The nanobody covered a surface of the Flavobacteriales DUF493 domain-containing protein that ran from a helix near the N-terminus, over the largely hydrophobic C-terminal tail, to a set of strands and a polar loop.

Target sequence: MSKSTESFYLRLKEQLDNSTKWPSNYKFKFILKSNSKDQKKLIEIFKNLKTKIYTNHSSTKKFTSFTILVELNSSDHVIQIYKLASEIDGIISL

Starting nanobody: DVQLVESGGGLVQPGGSLRLSCAASGFTDIFYLMGWFRQAPGKEREFIGAIAGFTVFPYYADSEQGRFTISRDNSKNTLYLQMNSLRPEDTAVYYCAKFDDDGADLEQLGDFKYWGQGTLVTVSS

Backbone model:
């Protein structure tokens, strides 16, 4: 993980802790290519969490967006999830 | 307000190279997606590729053949398009754009909310 990537997560942690009281509901939004085996990898990250997951196929049908609502106890947990998701080739986090 | 300003366009000979820049301002989001499009005369605007703010790995249209490279410099809030081995058919106005937070399709023009004015690239002898 590069130095610029770690500084990105440090800025995210600061922003989250300045704006959020924990525990809190957090909304993740990810976009992956449709029919990717990587969609299973994304869902697996959340397997032990109580989530609401909404999917939407894009208009060209090349992409599927995932909106994942979950209650988390800390900004560190949010960042851990982003780090795990970032290991999925081609994932877009929004 | 979000503002995007492209620069670096001009006249270049076939086989040449050009680097386009997109200076972005007016947003504080840590998570964002920005893309490059182009529009050749008489054609519809065409997706080239996009890159997210937290990763270095861009997504390219399936039609892209490895001549173009997208990168960004988050410290300057600037998006780049490096174009190599240019051909006359690359003549177009090149646009940068910022993805809508509610968007779902990286290739769909309507899922990009903010657009620059464009910069003209002419590839000719």
């Amino acid at each position: 993980m590069s130095k610029s990537t770690e500084s990105f997560y440090l800025r995210l942690k600061e922003q989250l802790d300045n704006s959020t009281k924990w525990p809190s509901n957090y909304k993740f939004k990810f976009i992956l290519k449709s029919n990717s085996k990587d969609q299973k990898k994304l869902i697996e990250i959340f397997k032990n969490l109580k989530t609401k997951i909404y999917t939407n196929h894009s208009s060209t049908k090349k992409f599927t967006s995932f909106t994942i609502l979950v209650e988390l106890n800390s900004s560190d947990h949010v960042i851990q999830i982003y780090k795990l998701a970032s290991e999925i080739d081609g994932i877009i986090s929004l | 307000d979000v503002q995007l300003v492209e620069s670096g366009g001009g006249l270049v000979q076939p086989g040449g190279s050009l680097r386009l820049s997109c200076a972005a301002s007016g947003f504080t989001d840590i998570f964002y997606l920005m893309g490059w499009f182009r529009q050749a005369p008489g054609k519809e605007r065409e997706f080239i590729g996009a890159i997210a703010g937290f990763t270095v790995f861009p997504y390219y249209a399936d039609s892209e053949q490895g001549r173009f490279t997208i990168s960004r410099d988050n410290s300057k809030n600037t998006l780049y398009l490096q174009m190599n081995s240019l051909r006359p058919e690359d003549t177009a106005v090149y646009y940068c754009a910022k993805f809508d937070d509610d968007g779902a399709d990286l290739e769909q023009l309507g899922d990009f909310k903010y657009w620059g004015q464009g910069t003209l690239v002419t590839v000719s002898s």

Every structure and every change in binding described here was computed, and none was measured. Residues are numbered sequentially along each chain, without an antibody scheme, and all substitutions are in the binder.

At the start, CDR1 and CDR2 lay mainly against the target's helix and tail, while CDR3 reached across target Lys29, Ile31 and Phe63. Each variant was built on the working design, the best so far, and compared with it.

The first variant, p.Thr55Asn, changed a CDR2 threonine that had no lasting contact with the target. The predicted effect was neutral. Asparagine found no steady partner either, which probably explained the tolerance.

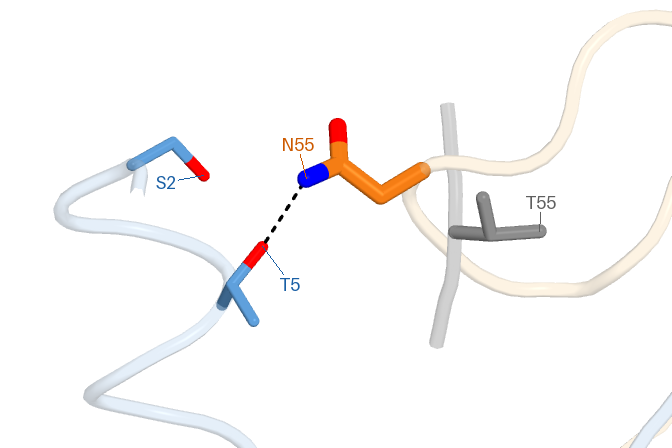
The p.Thr55Asn site, with the old side chain in gray, the new one in orange, and target Ser2 and Thr5 in blue. Dashes in these pictures mark polar contacts in a single prediction; a bond that most other predictions lack is treated as absent in the text.

In CDR3, p.Glu107Phe replaced a glutamate that rested against target Lys62 and Phe63 and formed a salt bridge with the lysine. The predicted effect was strongly negative. The binder could no longer be placed reliably, plausibly because a phenyl ring cannot supply the charge that paired with the lysine.

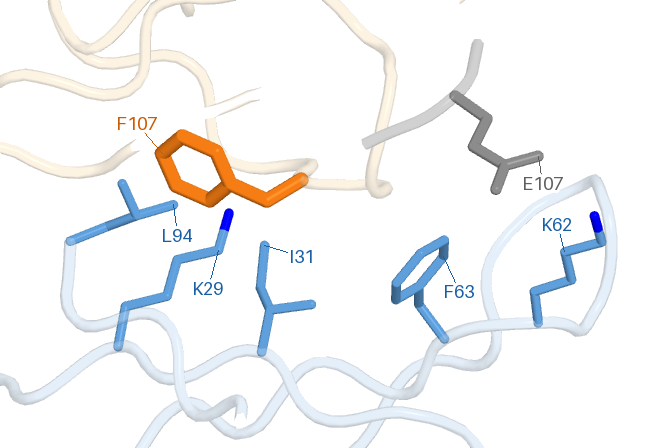
The p.Glu107Phe variant overlaid on the earlier pose, with target residues including Lys62 and Phe63.

The substitution p.Gly103Leu added a side chain where the CDR3 backbone hydrogen-bonded to target Lys29. This was a far poorer predicted binder, with no dependable bound arrangement. The loop may have needed glycine's small size or its unusual range of backbone angles.

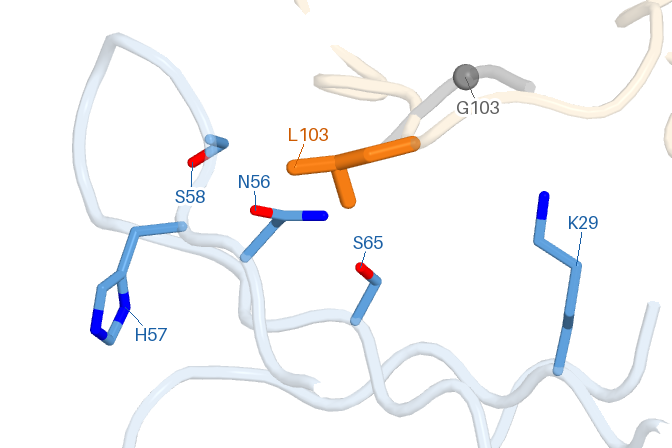
A view of p.Gly103Leu with target Lys29, Asn56, His57, Ser58 and Ser65.

Next came p.Gly53Ser + p.Leu106Ile. The CDR2 glycine had grazed target Phe8, and the CDR3 leucine had sat against target Ile31, Phe63 and Ile92. The predicted effect was strongly positive, and both substitutions entered the working design. The new residues kept the same partners, while binder Asp105 lost some contacts with target Ser58 and Thr60. Branched isoleucine may have fitted the hydrophobic patch better, or serine may have steadied CDR2, but the contacts did not explain the gain.

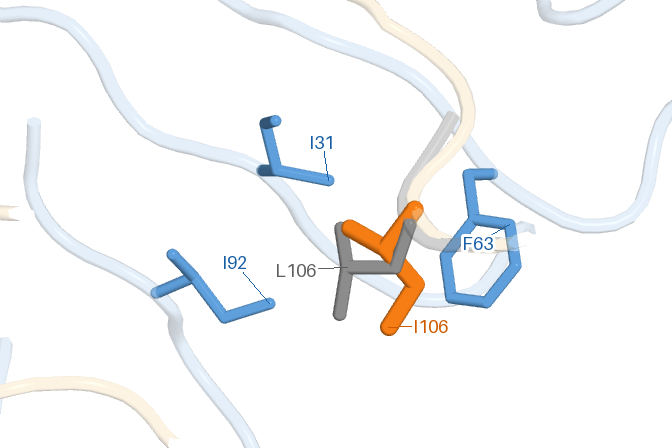
The p.Leu106Ile substitution beside target Ile31, Phe63 and Ile92.

The variant p.Thr28Gly + p.Phe31Tyr + p.Phe99Gly altered two loops. In CDR1, Thr28 had brushed target Gln15, and Phe31 had contacted target Leu12, Tyr82, Ser93 and Leu94. In CDR3, Phe99 had lain on target Ile31 and Leu94. A much poorer predicted binder resulted, and its position on the target was uncertain. Either removing one ring or adding a hydroxyl to the other could have disrupted hydrophobic packing.

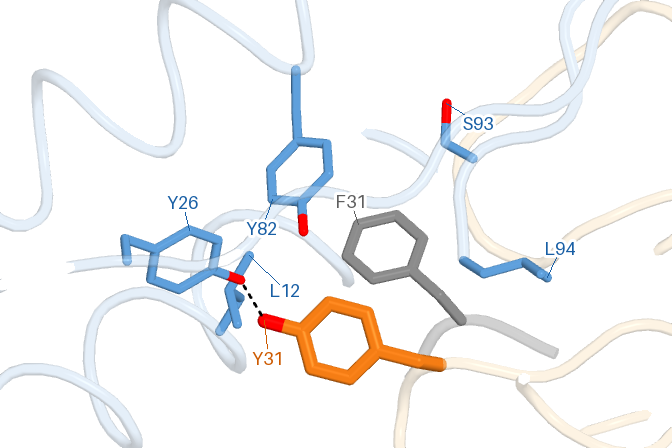
A close-up of p.Phe31Tyr with target Leu12, Tyr26, Tyr82, Ser93 and Leu94.

With p.Phe54Leu, a smaller side chain replaced a CDR2 ring that touched target Phe8, Tyr9 and Ser86. This was a better predicted binder and became the working design. Leucine kept the two aromatic partners and exchanged the serine for target Tyr82, while binder Asp105 regained its hydrogen bond to target Ser58. A compact aliphatic group probably fitted among the target's rings more easily.

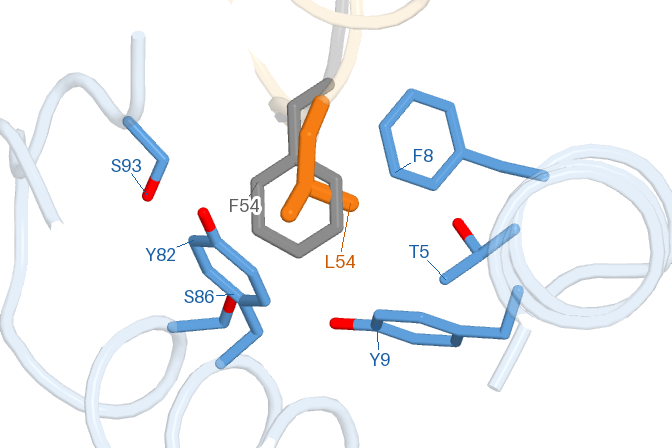
The p.Phe54Leu site with target residues including Phe8, Tyr9, Tyr82 and Ser86.

The pair p.Leu54Met + p.Glu107Gln changed that leucine among the aromatic rings, along with the glutamate beside target Lys62 and Phe63. Its predicted effect was negative. Methionine lacked the contact with target Tyr82, glutamine kept target Phe63 without the salt bridge, and binder Ile106 left target Ile31. Either substitution could have been responsible.

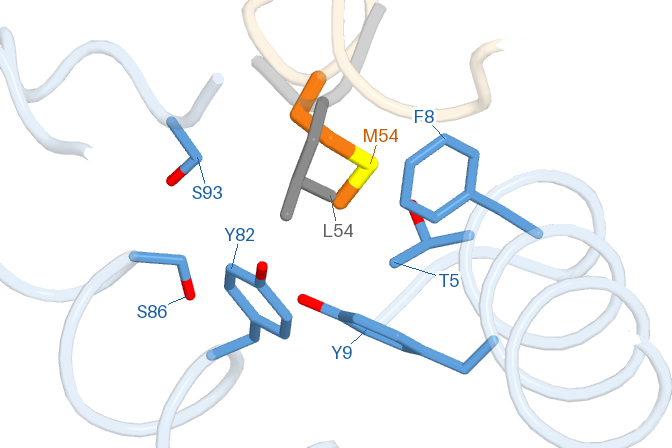
A view of p.Leu54Met with target residues including Phe8, Tyr9 and Tyr82.

The substitution p.Thr55Asn was then tried on the updated working design, where the threonine still lacked a steady partner. Predicted binding was essentially unchanged. Asparagine hydrogen-bonded to the backbone of target Ile91, and binder Tyr59 to target Lys62, while binder Ile106 lost target Ile31. New hydrogen bonds often just replace bonds to water, which may have limited their value.

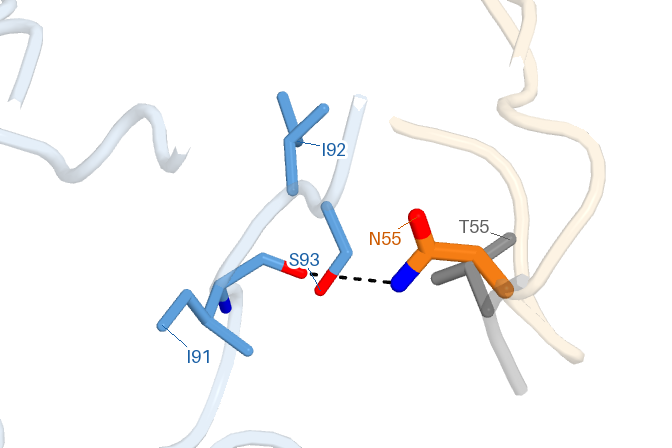
The p.Thr55Asn site with target Ile91, Ile92 and Ser93.

In p.Leu33Ile + p.Asp102Tyr + p.Ala104Tyr, the original CDR1 leucine had contacted target Ile92. The CDR3 aspartate had only skimmed target Lys29, and the alanine had lightly touched target Ile31, Asn56, Ser58, Phe63 and Ser65. The variant was a poorer predicted binder. Binder Ile33 added target Leu94 and Tyr104 leaned on target Asn56 and Ser58, but Tyr102 stayed marginal and Ile106 lost target Ile31. The tyrosines may have crowded CDR3, although no single cause stood out.

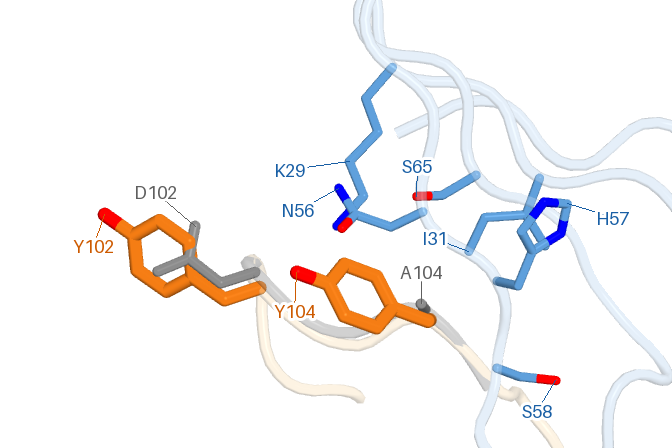
The p.Ala104Tyr and p.Asp102Tyr sites with target residues including Lys29, Asn56 and Ser58.

In CDR1, p.Ile30Leu changed a residue lying along the target helix at Phe8, Arg11, Leu12 and Gln15. It made no appreciable difference to predicted binding. Leucine met the same partners, suggesting that this surface accepted either aliphatic shape.

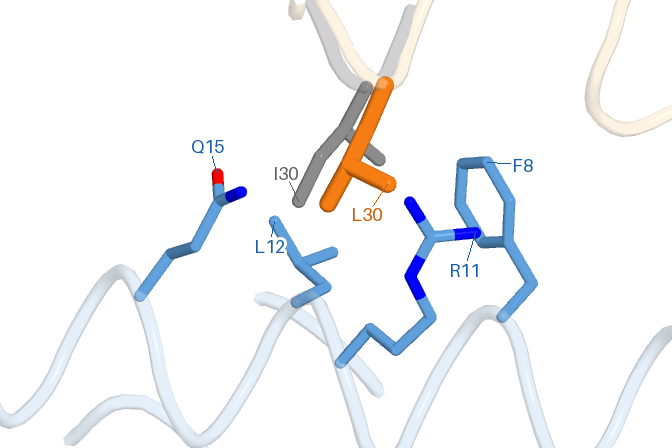
A close-up of p.Ile30Leu with target Phe8, Arg11, Leu12 and Gln15.

The variant p.Tyr32Leu + p.Ile106Glu replaced a CDR1 tyrosine that grazed target Leu94 and the isoleucine covering target Ile31, Phe63 and Ile92. The predicted effect was negative and large. The binder shifted, leaving Leu32 without a steady partner and Glu106 in faint contact with target Asn56 and Thr67. Binder Asp101 and Gly103 lost their backbone hydrogen bonds to target Lys29, although the aspartate gained a salt bridge to it. The cost of burying a charge in a hydrophobic patch was the likeliest reason, though the glutamate was not tested alone.

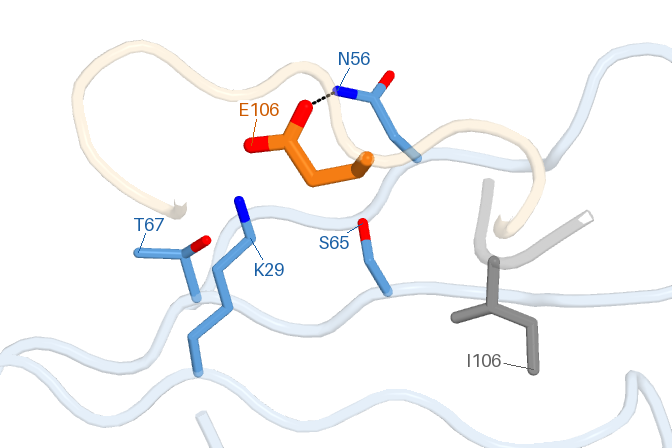
The p.Ile106Glu site, with the old binder overlaid on the new pose beside target Lys29, Asn56, Ser65 and Thr67.

The substitution p.Asp105Glu lengthened a CDR3 residue that hydrogen-bonded to target Ser58 and Thr60 and rested on target Phe63. It gave a far poorer predicted binder. Glutamate retained the hydrogen bonds but lost the phenylalanine contact. Since the charge was unchanged, the site appeared to depend on aspartate's shorter reach.

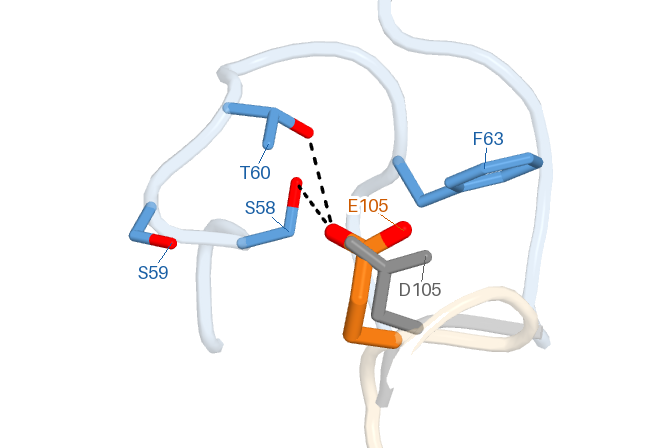
A view of p.Asp105Glu with target Ser58, Ser59, Thr60 and Phe63.

Within CDR3, p.Phe99Asp + p.Asp102Gln + p.Asp105Trp replaced the ring on target Ile31 and Leu94, the aspartate near target Lys29, and the aspartate at target Ser58, Thr60 and Phe63. The predicted effect was sharply negative, and no trustworthy complex emerged. A charge facing hydrophobic residues and a bulky ring in a small polar site were both plausible causes.

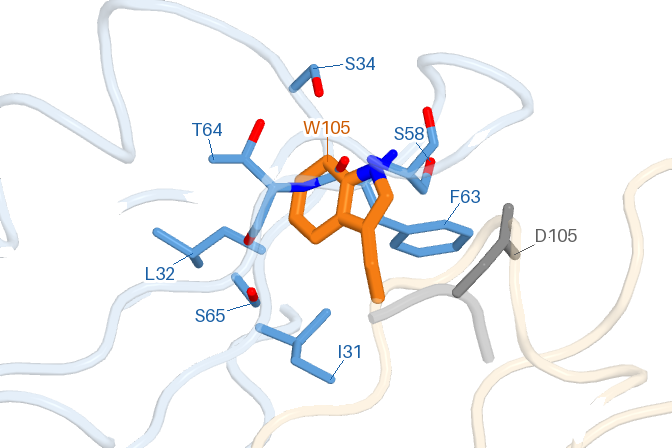
The p.Asp105Trp site overlaid on the earlier pose, with target residues including Ile31, Ser58 and Phe63.

The variant p.Ala52Asp + p.Phe57Lys + p.Ala104Val followed. In CDR2, Ala52 had brushed target Ile92 and Phe57 had no steady partner, while Ala104 in CDR3 had lightly touched the target around Asn56 and Ser65. This was a better predicted binder, and all three substitutions joined the working design. Binder Asp52 lay against target Ile92 and hydrogen-bonded to the backbone of target Ser93. Valine settled onto target Asn56, His57, Ser58, Thr64 and Ser65, whereas lysine stayed unengaged. Binder Leu54 and Thr55 both gained target Ser86, and Asp105 lost its hydrogen bond to target Ser58. Filling out the two alanine sites probably helped, though the contributions could not be separated.

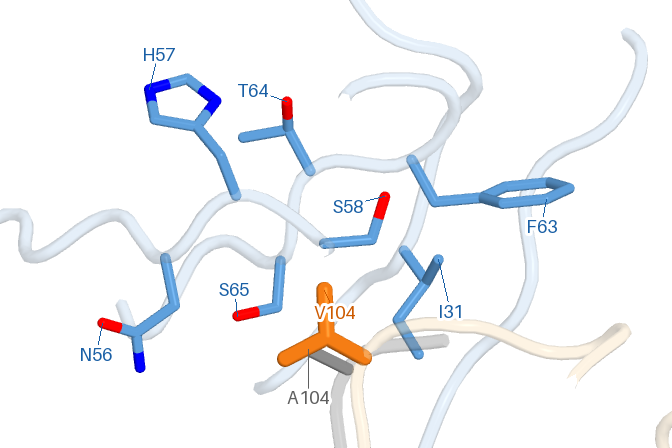
The p.Ala104Val site with target residues including Asn56, His57, Ser58, Thr64 and Ser65.

With p.Thr55Val + p.Asp105Arg, the changes fell on the threonine now touching target Ser86 and the aspartate at target Ser58, Thr60 and Phe63. The result was a much poorer predicted binder. Valine preserved the threonine's contact, but arginine kept only target Ser58, and binder Leu54 and Val104 lost some packing. A new salt bridge from binder Lys57 to target Asp89 did not compensate. Given the earlier glutamate result, the long, oppositely charged arginine was the likelier cause.

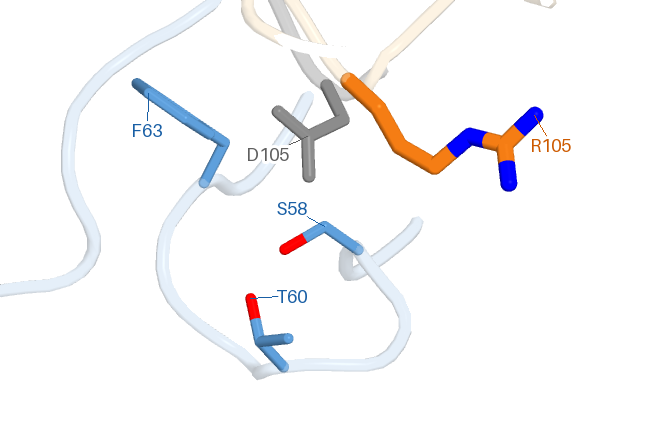
A close-up of p.Asp105Arg with target Ser58, Thr60 and Phe63.

The combination p.Leu33Ala + p.Ser53Trp + p.Gly103Arg altered the leucine on target Ile92, the serine grazing target Phe8 and the glycine bonded to target Lys29. The predicted effect was negative. Tryptophan made fuller contact with target Phe8, but binder Phe31 lost that partner and Leu54 lost target Tyr82 and Ser86. Alanine and arginine hardly reached the target, and the glycine's backbone hydrogen bond was gone. These scattered losses seemed to outweigh the gains.

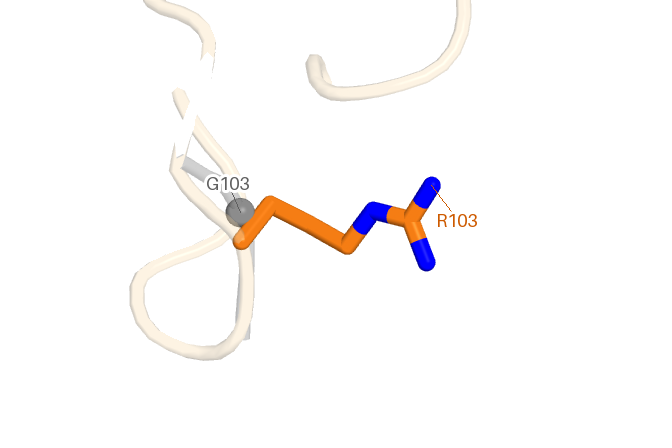
The p.Gly103Arg site, with no target residue close enough to be drawn.

In p.Phe31Trp + p.Asp102Tyr, the original phenylalanine had sat among target Phe8, Leu12, Tyr82, Ser93 and Leu94, and the aspartate had skimmed target Lys29. This variant was a poorer predicted binder. Tryptophan traded target Leu12 for Tyr9, binder Leu54 lost target Phe8, and the new tyrosine remained peripheral. The larger ring may have disturbed its neighbor, although a cost from the tyrosine could not be excluded.

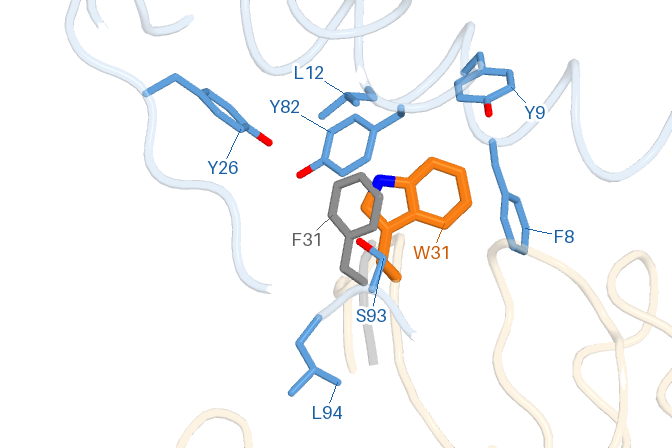
A view of p.Phe31Trp with target residues including Phe8, Tyr9, Leu12 and Tyr82.

The substitution p.Tyr32Asn removed a CDR1 ring in slight contact with target Ser93 and Leu94. Predicted binding stayed about level, and the tyrosine was retained. Asparagine touched the same residues just as lightly, while binder Ile30 lost target Gln15. The ring apparently contributed little.

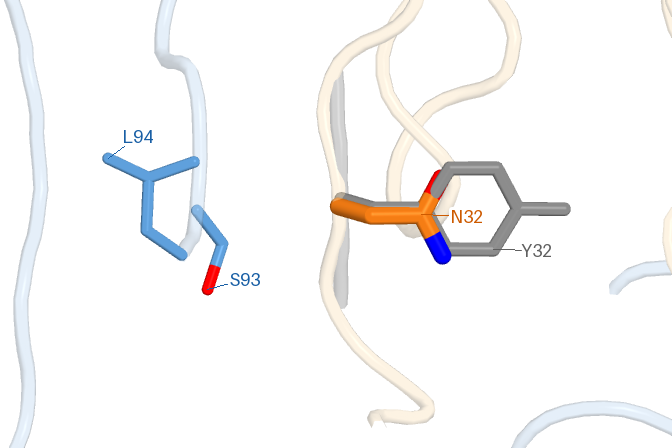
The p.Tyr32Asn site with target Ser93 and Leu94.

The best design overall carried p.Ala52Asp + p.Gly53Ser + p.Phe54Leu + p.Phe57Lys + p.Ala104Val + p.Leu106Ile. It was a far better predicted binder than the starting nanobody, and its interface was modelled with confidence.

Final sequence: DVQLVESGGGLVQPGGSLRLSCAASGFTDIFYLMGWFRQAPGKEREFIGAIDSLTVKPYYADSEQGRFTISRDNSKNTLYLQMNSLRPEDTAVYYCAKFDDDGVDIEQLGDFKYWGQGTLVTVSS

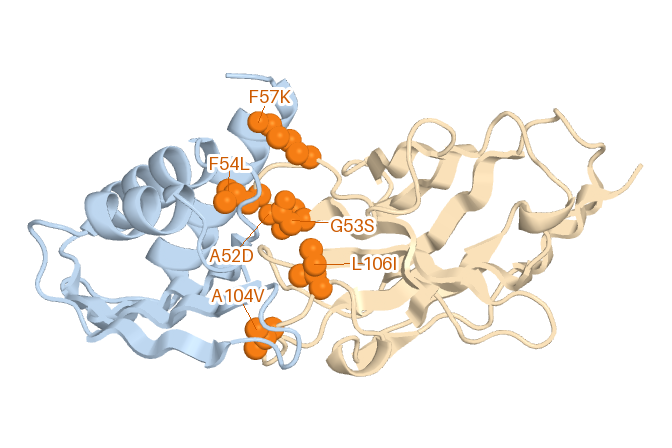
The whole final complex, with the target in pale blue, the binder in pale orange and the side chains that differ from the start as orange spheres.

Against the target's helices and tail, the predictions favored hydrophobic binder residues of moderate size: isoleucine or leucine at 30, phenylalanine at 31, and leucine at 33 and 54. Binder Phe99 and Ile106 extended this cover over target Ile31, Phe63, Ile92 and Leu94. Binder Asp52, Ser53, Val104 and Ile106 belonged to favorable combinations, but none was tested alone.

On the polar side, the predictions favored keeping binder Gly103 for its backbone bond to target Lys29, the short Asp105 beside target Thr60 and Phe63, and Glu107 opposite target Lys62. Binder positions 32 and 55 tolerated asparagine. The changes to avoid were bulk at 103, longer side chains at 105 and loss of the acid at 107. On the weaker evidence of combined substitutions, the predictions also disfavored acids at 99 or 106 and larger aromatic groups at 31 or 104.